# Minibinder variants against the flagellar secretion chaperone FliS

Target, FliS from Priestia: MMKLNFITEELIYHKSPQELTAMMYEKFIQNIDEAVIAIQRSDYFTANEKIKQCNDILYQLGIGLTYQAGIIAEQLDTLYNYMSELLIMANFKKDTFILCEVQQMMKKLSNAWNEVLKATPKVTSSLRKNKLSSYE

Starting binder, 65 residues: VKYRRRTRPPTPEEAEEILELAEAWFADPEANAPLAHEMAASQQVPEGMTLEEHRRAVLRLLSGE

The predicted pose of the binder on its target:
């Protein structure tokens, strides 16, 4: 059996919502790379599939926003919706330039997010709850 | 609510302003600690999901499904 699924499940086991967000940002970036390569090879089925996966990531991110924390959630929502609109246009036109622009936006957001996580280790410390979850 | 309460078409200027704000947090994350805390807290488990359900949904996304 493939150990990749084991490793992925083990990596997810203890992740906070914030760490899961970081992983989703990285997968988004990877999916864009794959979509660009697929378009360059005229593999439009794969390109459609990878761009759809990017939109599915944006959807999961969007439903995870909480506005009780402050106004940053609305800013993130705005950014996610903008990226989704650009992805739809890029897929319709098979335009790798637009895909690269969206990827750069996500790279900037991902970099900011990772610096935030370094600066706020208490927010990412959901591992204490995992110790208690053994009763479930 | 019949229209999307959280979404509207953003302008390119709005998107750029948000990205510039995020980049400013890189410049001095310790001085911006309350803002960094707010940013991190803005992303949680979706309403109506358990953390385990959210983890499984993310696992599917990371696996390319």

The site was mostly helical. Binder helix 1 lay along target Q75, Y82 and K108, and helix 2 met target A69–A73 and W113. The following loop reached target G64 and Y80, while helix 3 ran past target I12, M24 and Q60.

All structures and binding outcomes here were predicted, and none was measured. Each round altered the reference, meaning the best design so far, and only changes that improved on it were carried forward.

## Round 1: I18V+E65H

For the I18V+E65H variant, predicted affinity stayed about level with the reference. The shorter V18 kept target Q75 and exchanged T78 for L79. At the binder's tip, E65 had no steady partner, and H65 only grazed target Q53.

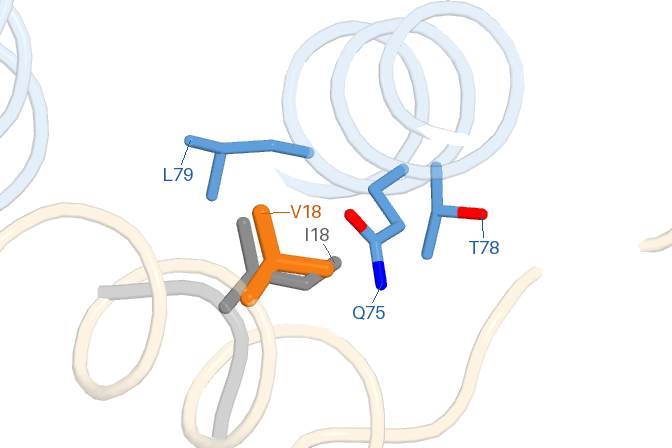
I18V near target Q75, T78 and L79, with the old side chain gray, the new one orange and target residues blue. Dashes in these pictures mark polar contacts in a single prediction; a bond that most other predictions lack is treated as absent in the text.

## Round 2: P10A

Owing to P10A, the modelled complex strengthened, and this variant became the reference. In the binder's opening loop, P10 had rested against target T78 and Y82. A10 left Y82 but added a backbone-to-backbone hydrogen bond with T78, plausibly because alanine has the amide hydrogen that proline lacks. Nearby, the binder's T7 backbone bonded to target N81, and binder P9 settled against target N81 and Y82.

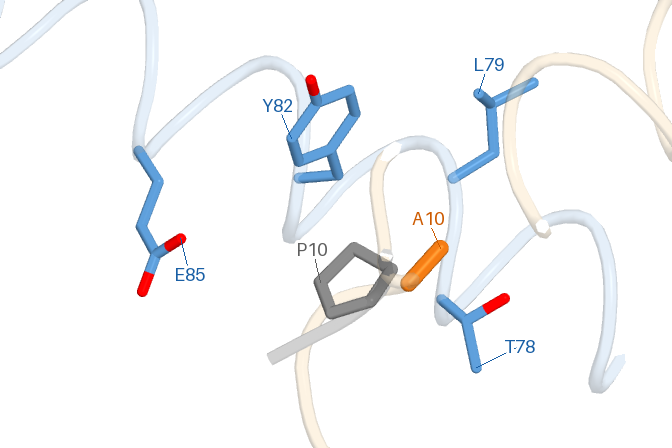
P10A near target T78, L79 and Y82.

## Round 3: Q43W+R55Y

Predicted binding, given Q43W+R55Y, dropped sharply. W43 stayed among target T21, L65 and W113 but lost the hydrogen bonds to Q18, Y80 and the L61 backbone. In helix 3, Y55 kept arginine's bond to the target backbone at K15 but not at Y13. Either aromatic ring may have spoiled a close polar fit.

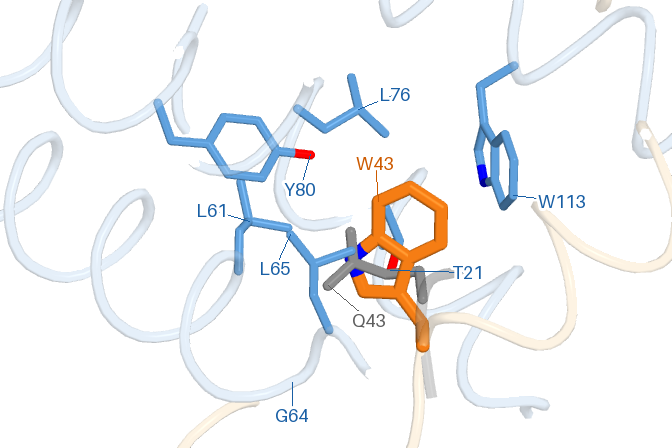
Q43W near target T21, L61, Y80 and W113.

## Round 4: R8I+L61I

The expectation for R8I+L61I was weaker binding. I8 gave up arginine's faint contact with target T78 and N81, and binder T7 and P9 lost their hold around target N81. In helix 3, the β-branched I61 kept target I57 and Q60 but lost D56. Either change could have been responsible.

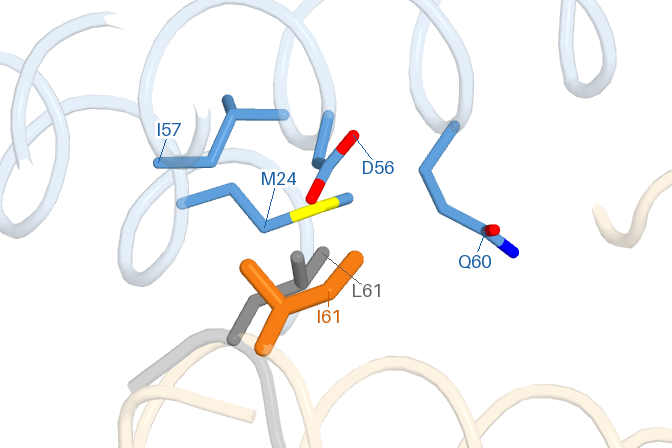
L61I near target D56, I57 and Q60.

## Round 5: E38G+R56E

With E38G+R56E, the design was predicted to be a poorer binder than the reference. E38, in helix 2, had lain against target A69, G70 and I72 and hydrogen-bonded to the I71 and I72 backbone. Glycine left only glancing contact. Binder position 56, previously without a steady partner, now skimmed target Y13.

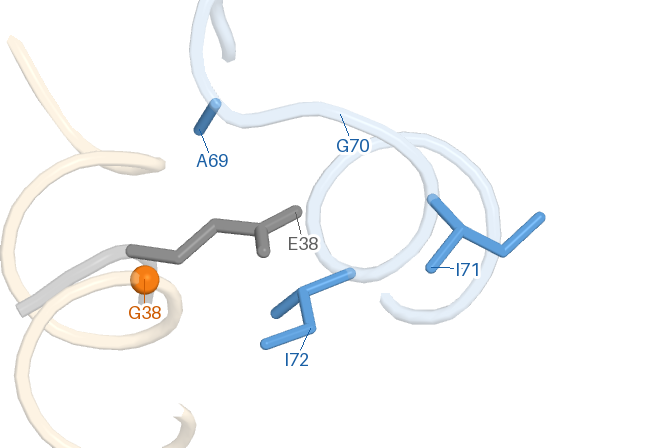
E38G near target A69, G70, I71 and I72.

## Round 6: F26G

Against the reference, F26G was computed to be roughly equivalent. The ring in helix 1 had covered target A112 and V116, which glycine scarcely reached. That hydrophobic contact apparently added little overall.

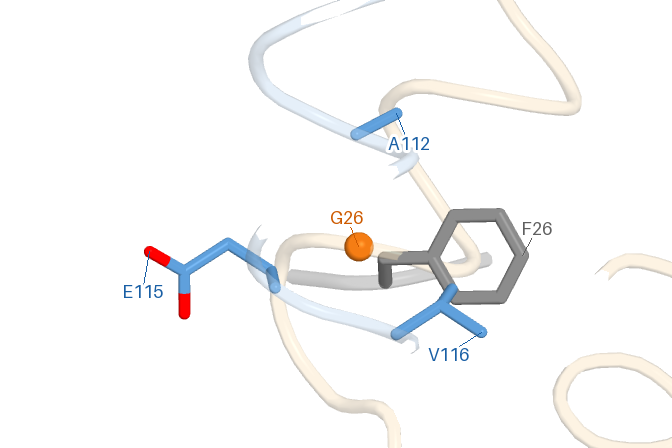
F26G near target A112, E115 and V116.

## Round 7: R6S+L51K

For R6S+L51K, modelled affinity held about level. S6 brushed target D77 as arginine had. K51 lost leucine's contact with target P17, while binder H54 moved from target Q60 to P17, perhaps compensating.

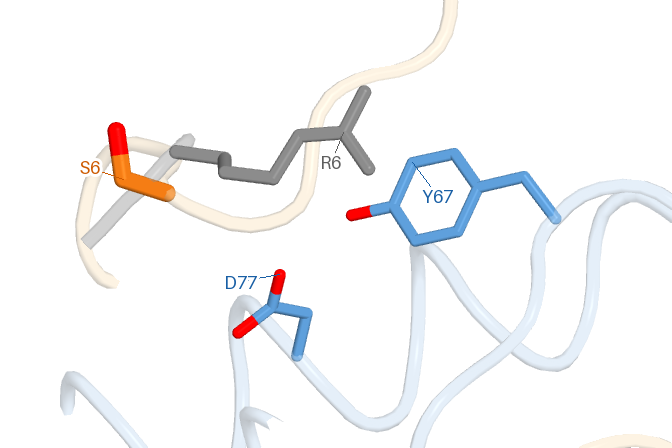
R6S near target Y67 and D77.

## Round 8: E38G

With E38G alone, the predicted complex weakened, so the decline in round 5 had not required R56E. The hydrogen bonds to the target's I71 and I72 backbone vanished again. Those residues begin a helix, where exposed amide groups suit a carboxylate, and losing that cap probably explained the cost in this reference.

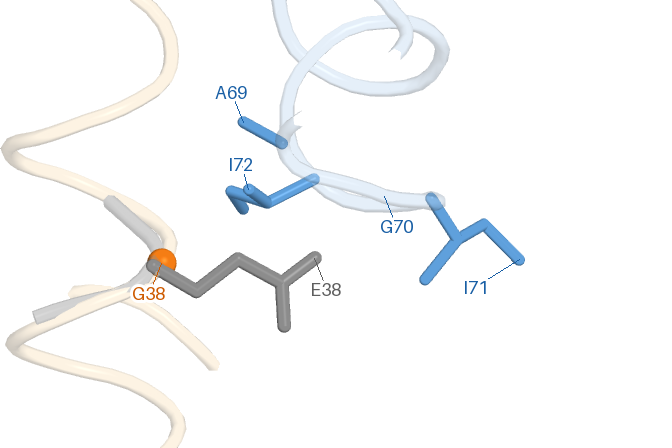
E38G beside target residues A69 to I72.

## Round 9: A10R

Given A10R, computed binding fell steeply. R10 still touched target T78 but lost the backbone hydrogen bond, and binder T7 and P9 lost their contacts around target N81 and Y82. Arginine also has an amide hydrogen, so the loop likely needed a small side chain here as well. A new salt bridge from binder E23 to target K108 did not make up the loss.

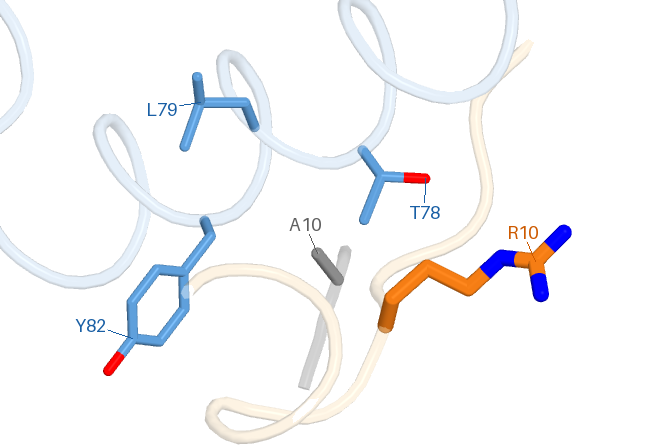
A10R near target T78, L79 and Y82.

## Round 10: S42A

The prediction was that S42A weakened binding. At the end of helix 2, A42 kept both the backbone bond to target T66 and the contact with A73, so its own contacts did not explain the result. Binder E38 lost its packing against target A69 and G70, suggesting an indirect effect.

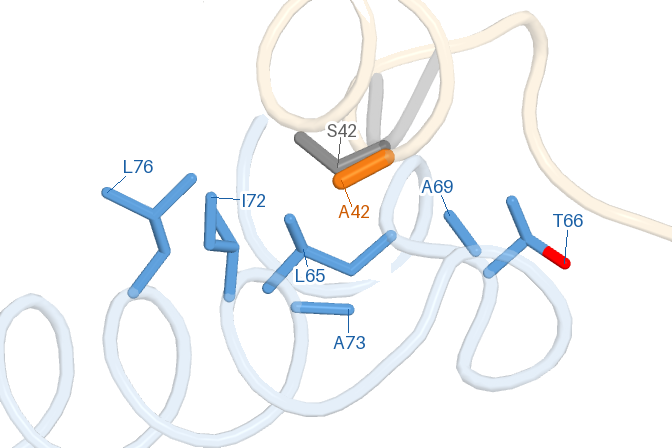
S42A near target T66, A69 and A73.

## Round 11: H37E

H37E left the binder predicted to be on par with the reference. In helix 2, contact with target V123 gave way to a light touch on T120. This position seemed peripheral enough to accept a negative charge.

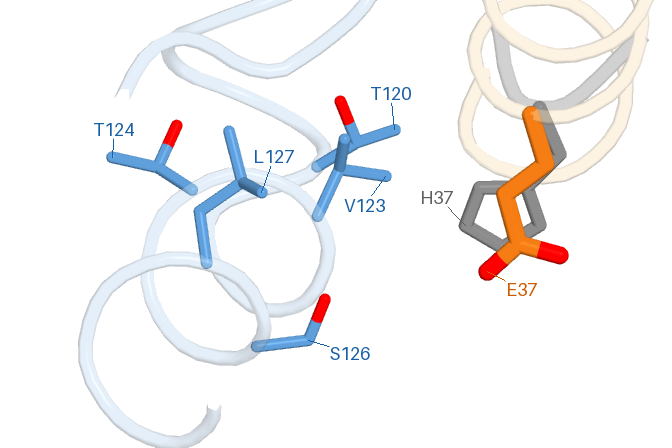
H37E near target T120 and V123.

## Round 12: L19R+G64A

Versus the reference, L19R+G64A was modelled as far weaker. L19 had nestled among target L79, M105, K108 and L109, whereas R19 found no steady contact, and binder T7 and P9 lost their grip. At the binder's far end, the backbone bond from position 64 switched from target Q53 to K27. Placing a charge at a largely hydrophobic patch seemed the likelier cause, though neither change was tested alone.

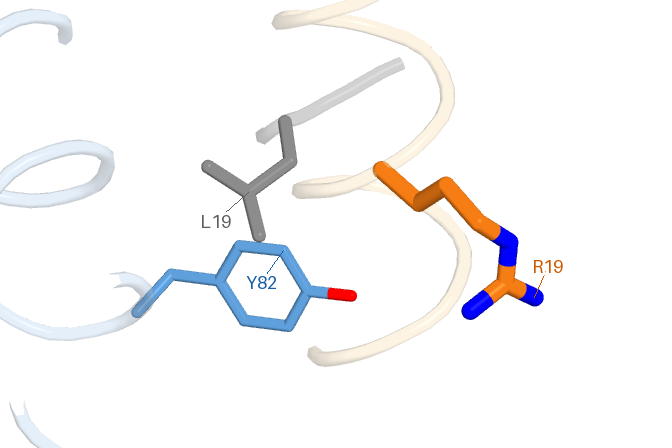
L19R near target Y82, with the old binder laid onto the new pose.

## Round 13: R6Y+S42N

For R6Y+S42N, predicted affinity fell far below the reference. Y6, like arginine, hardly engaged the target. N42 kept its backbone bond to target T66 but shifted from A73 to A69. Binder E38 and Q43 lost their bonds to the target backbone at I72 and L61, respectively. The larger asparagine may have displaced these neighbours, although R6Y could have contributed.

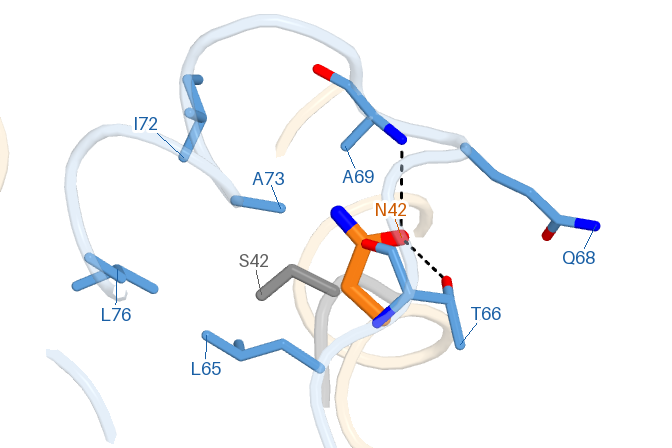
S42N near target T66, A69 and A73.

## Round 14: W25V+S63R

Owing to W25V+S63R, the computed complex strengthened, and both changes joined P10A in the reference. W25 had lacked a steady contact in the previous reference, while the compact V25 sat against target A112. S63 had only grazed target T8, whereas the longer R63 hydrogen-bonded to the target's I7 backbone. Binder E23 also gained a salt bridge with target K108. The benefit could not be assigned to either change alone.

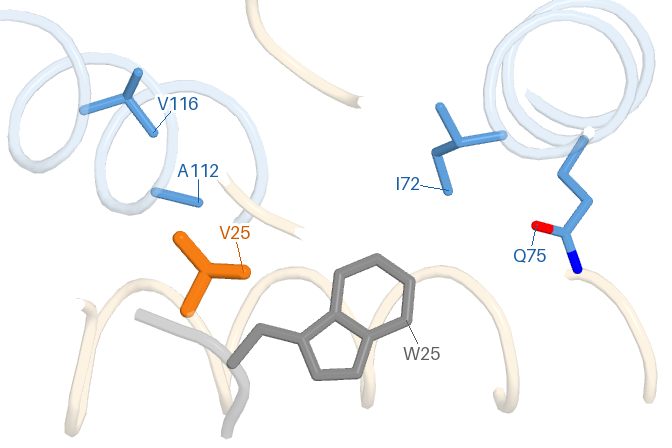
W25V near target I72, A112 and V116.

## Round 15: H37E+M49T

Expected binding, given H37E+M49T, stayed about level. Neither histidine nor glutamate at binder position 37 held a steady contact, and T49 shed only methionine's marginal contact with target Q60 and I63.

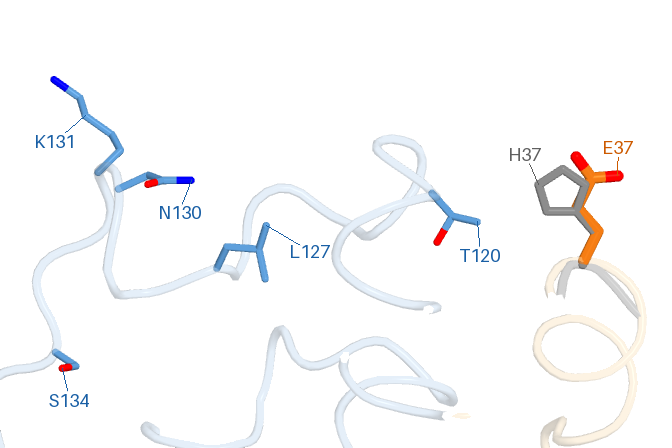
H37E near target T120, L127 and K131.

## Round 16: A15S

The prediction for A15S was essentially unchanged binding. In helix 1, serine lay against target Y82 just as alanine had, apparently small enough to preserve the fit.

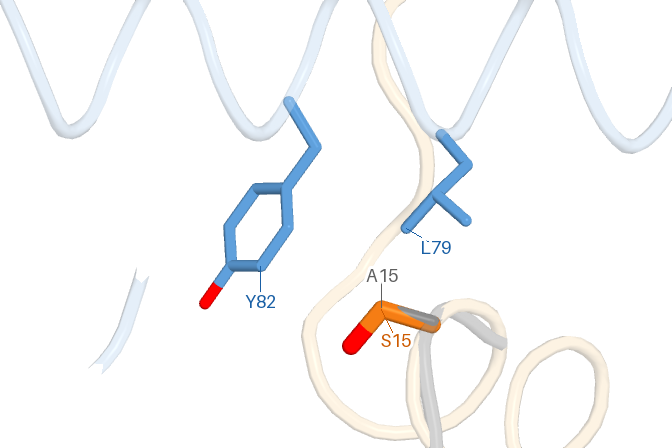
A15S near target L79 and Y82.

## Round 17: Q44R

With Q44R, the binder was expected to be on par with the reference. Both residues touched target T66 and bonded backbone to backbone with target G64, an interaction that asks little of the side chain.

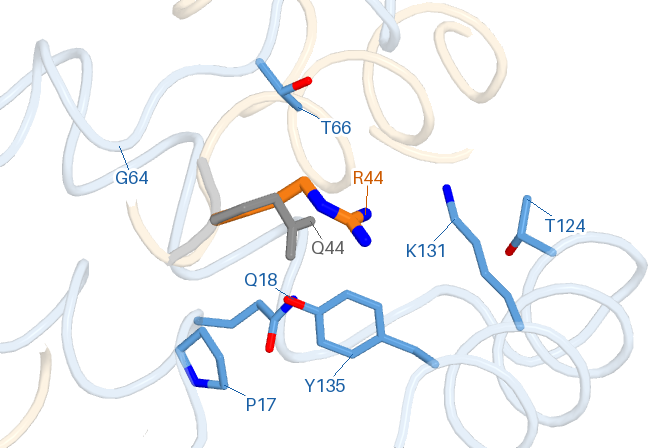
Q44R near target G64 and T66.

## Round 18: F26A+E38G

Compared with the reference, F26A+E38G was predicted to be about equivalent. A26 kept target E115 and traded N111 for A112. G38 again lost the helix-capping bonds, this time with no clear penalty. New contacts from binder P29 to target A119 and binder A36 to target V116 may have compensated, but it was unclear whether F26A or the newer reference allowed this.

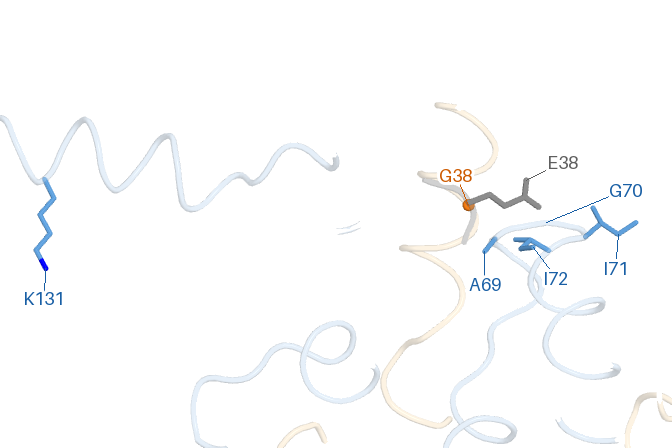
E38G near target A69, I71, I72 and K131.

## Round 19: Q44Y+L59H

For Q44Y+L59H, computed affinity remained about level. Y44 kept the backbone bond to target G64 while swapping T66 for P17. H59 retained target E9 and I12 but lost I7 and T8, and binder R63 lost its bond to target I7. Those contacts near the target's N-terminus appeared dispensable in this combination.

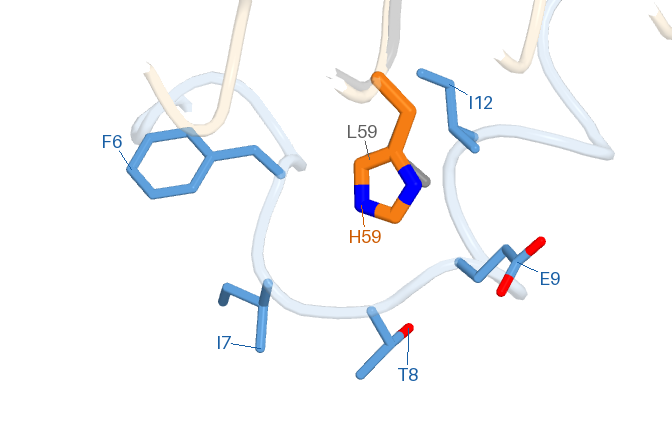
L59H near target I7, T8, E9 and I12.

## The best design and what FliS favors

The best design carried P10A+W25V+S63R and was predicted to bind far better than the start.

Final sequence: VKYRRRTRPATPEEAEEILELAEAVFADPEANAPLAHEMAASQQVPEGMTLEEHRRAVLRLLRGE

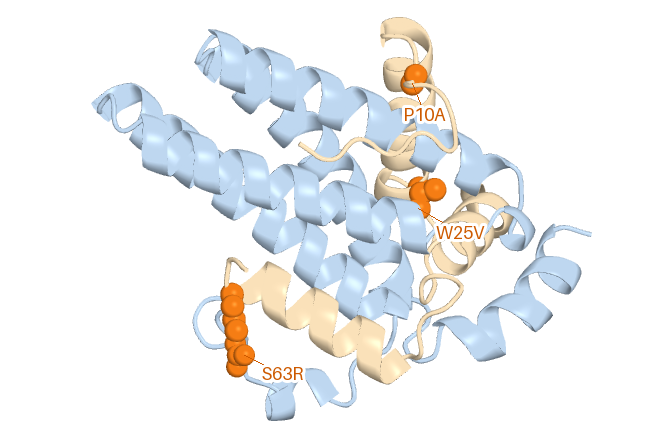
The final complex, with the target pale blue, the binder pale orange and side chains that differ from the start as orange spheres.

The predictions favored a small residue with a free backbone amide at binder position 10, where alanine paired with target T78 and outranked proline and arginine. They also favored serine at binder position 42 and, in most comparisons, glutamate at 38 to cap the target helix at I71 and I72. Paired changes suggested, less firmly, keeping binder L19 on the hydrophobic patch around target L79 and M105, binder Q43 and R55 for hydrogen bonds to the target backbone, and binder L61 beside target D56 and I57. A compact V25 and a long, polar R63 in the binder were favored together.

Binder positions 15, 26, 37 and 44 tolerated the substitutions tried, as did 18, 49, 51 and 59 within pairs. The predictions argued against arginine at 10 and alanine at 42 and, with less certain attribution, against charge at 19, a larger residue at 42 and aromatic rings at 43 and 55.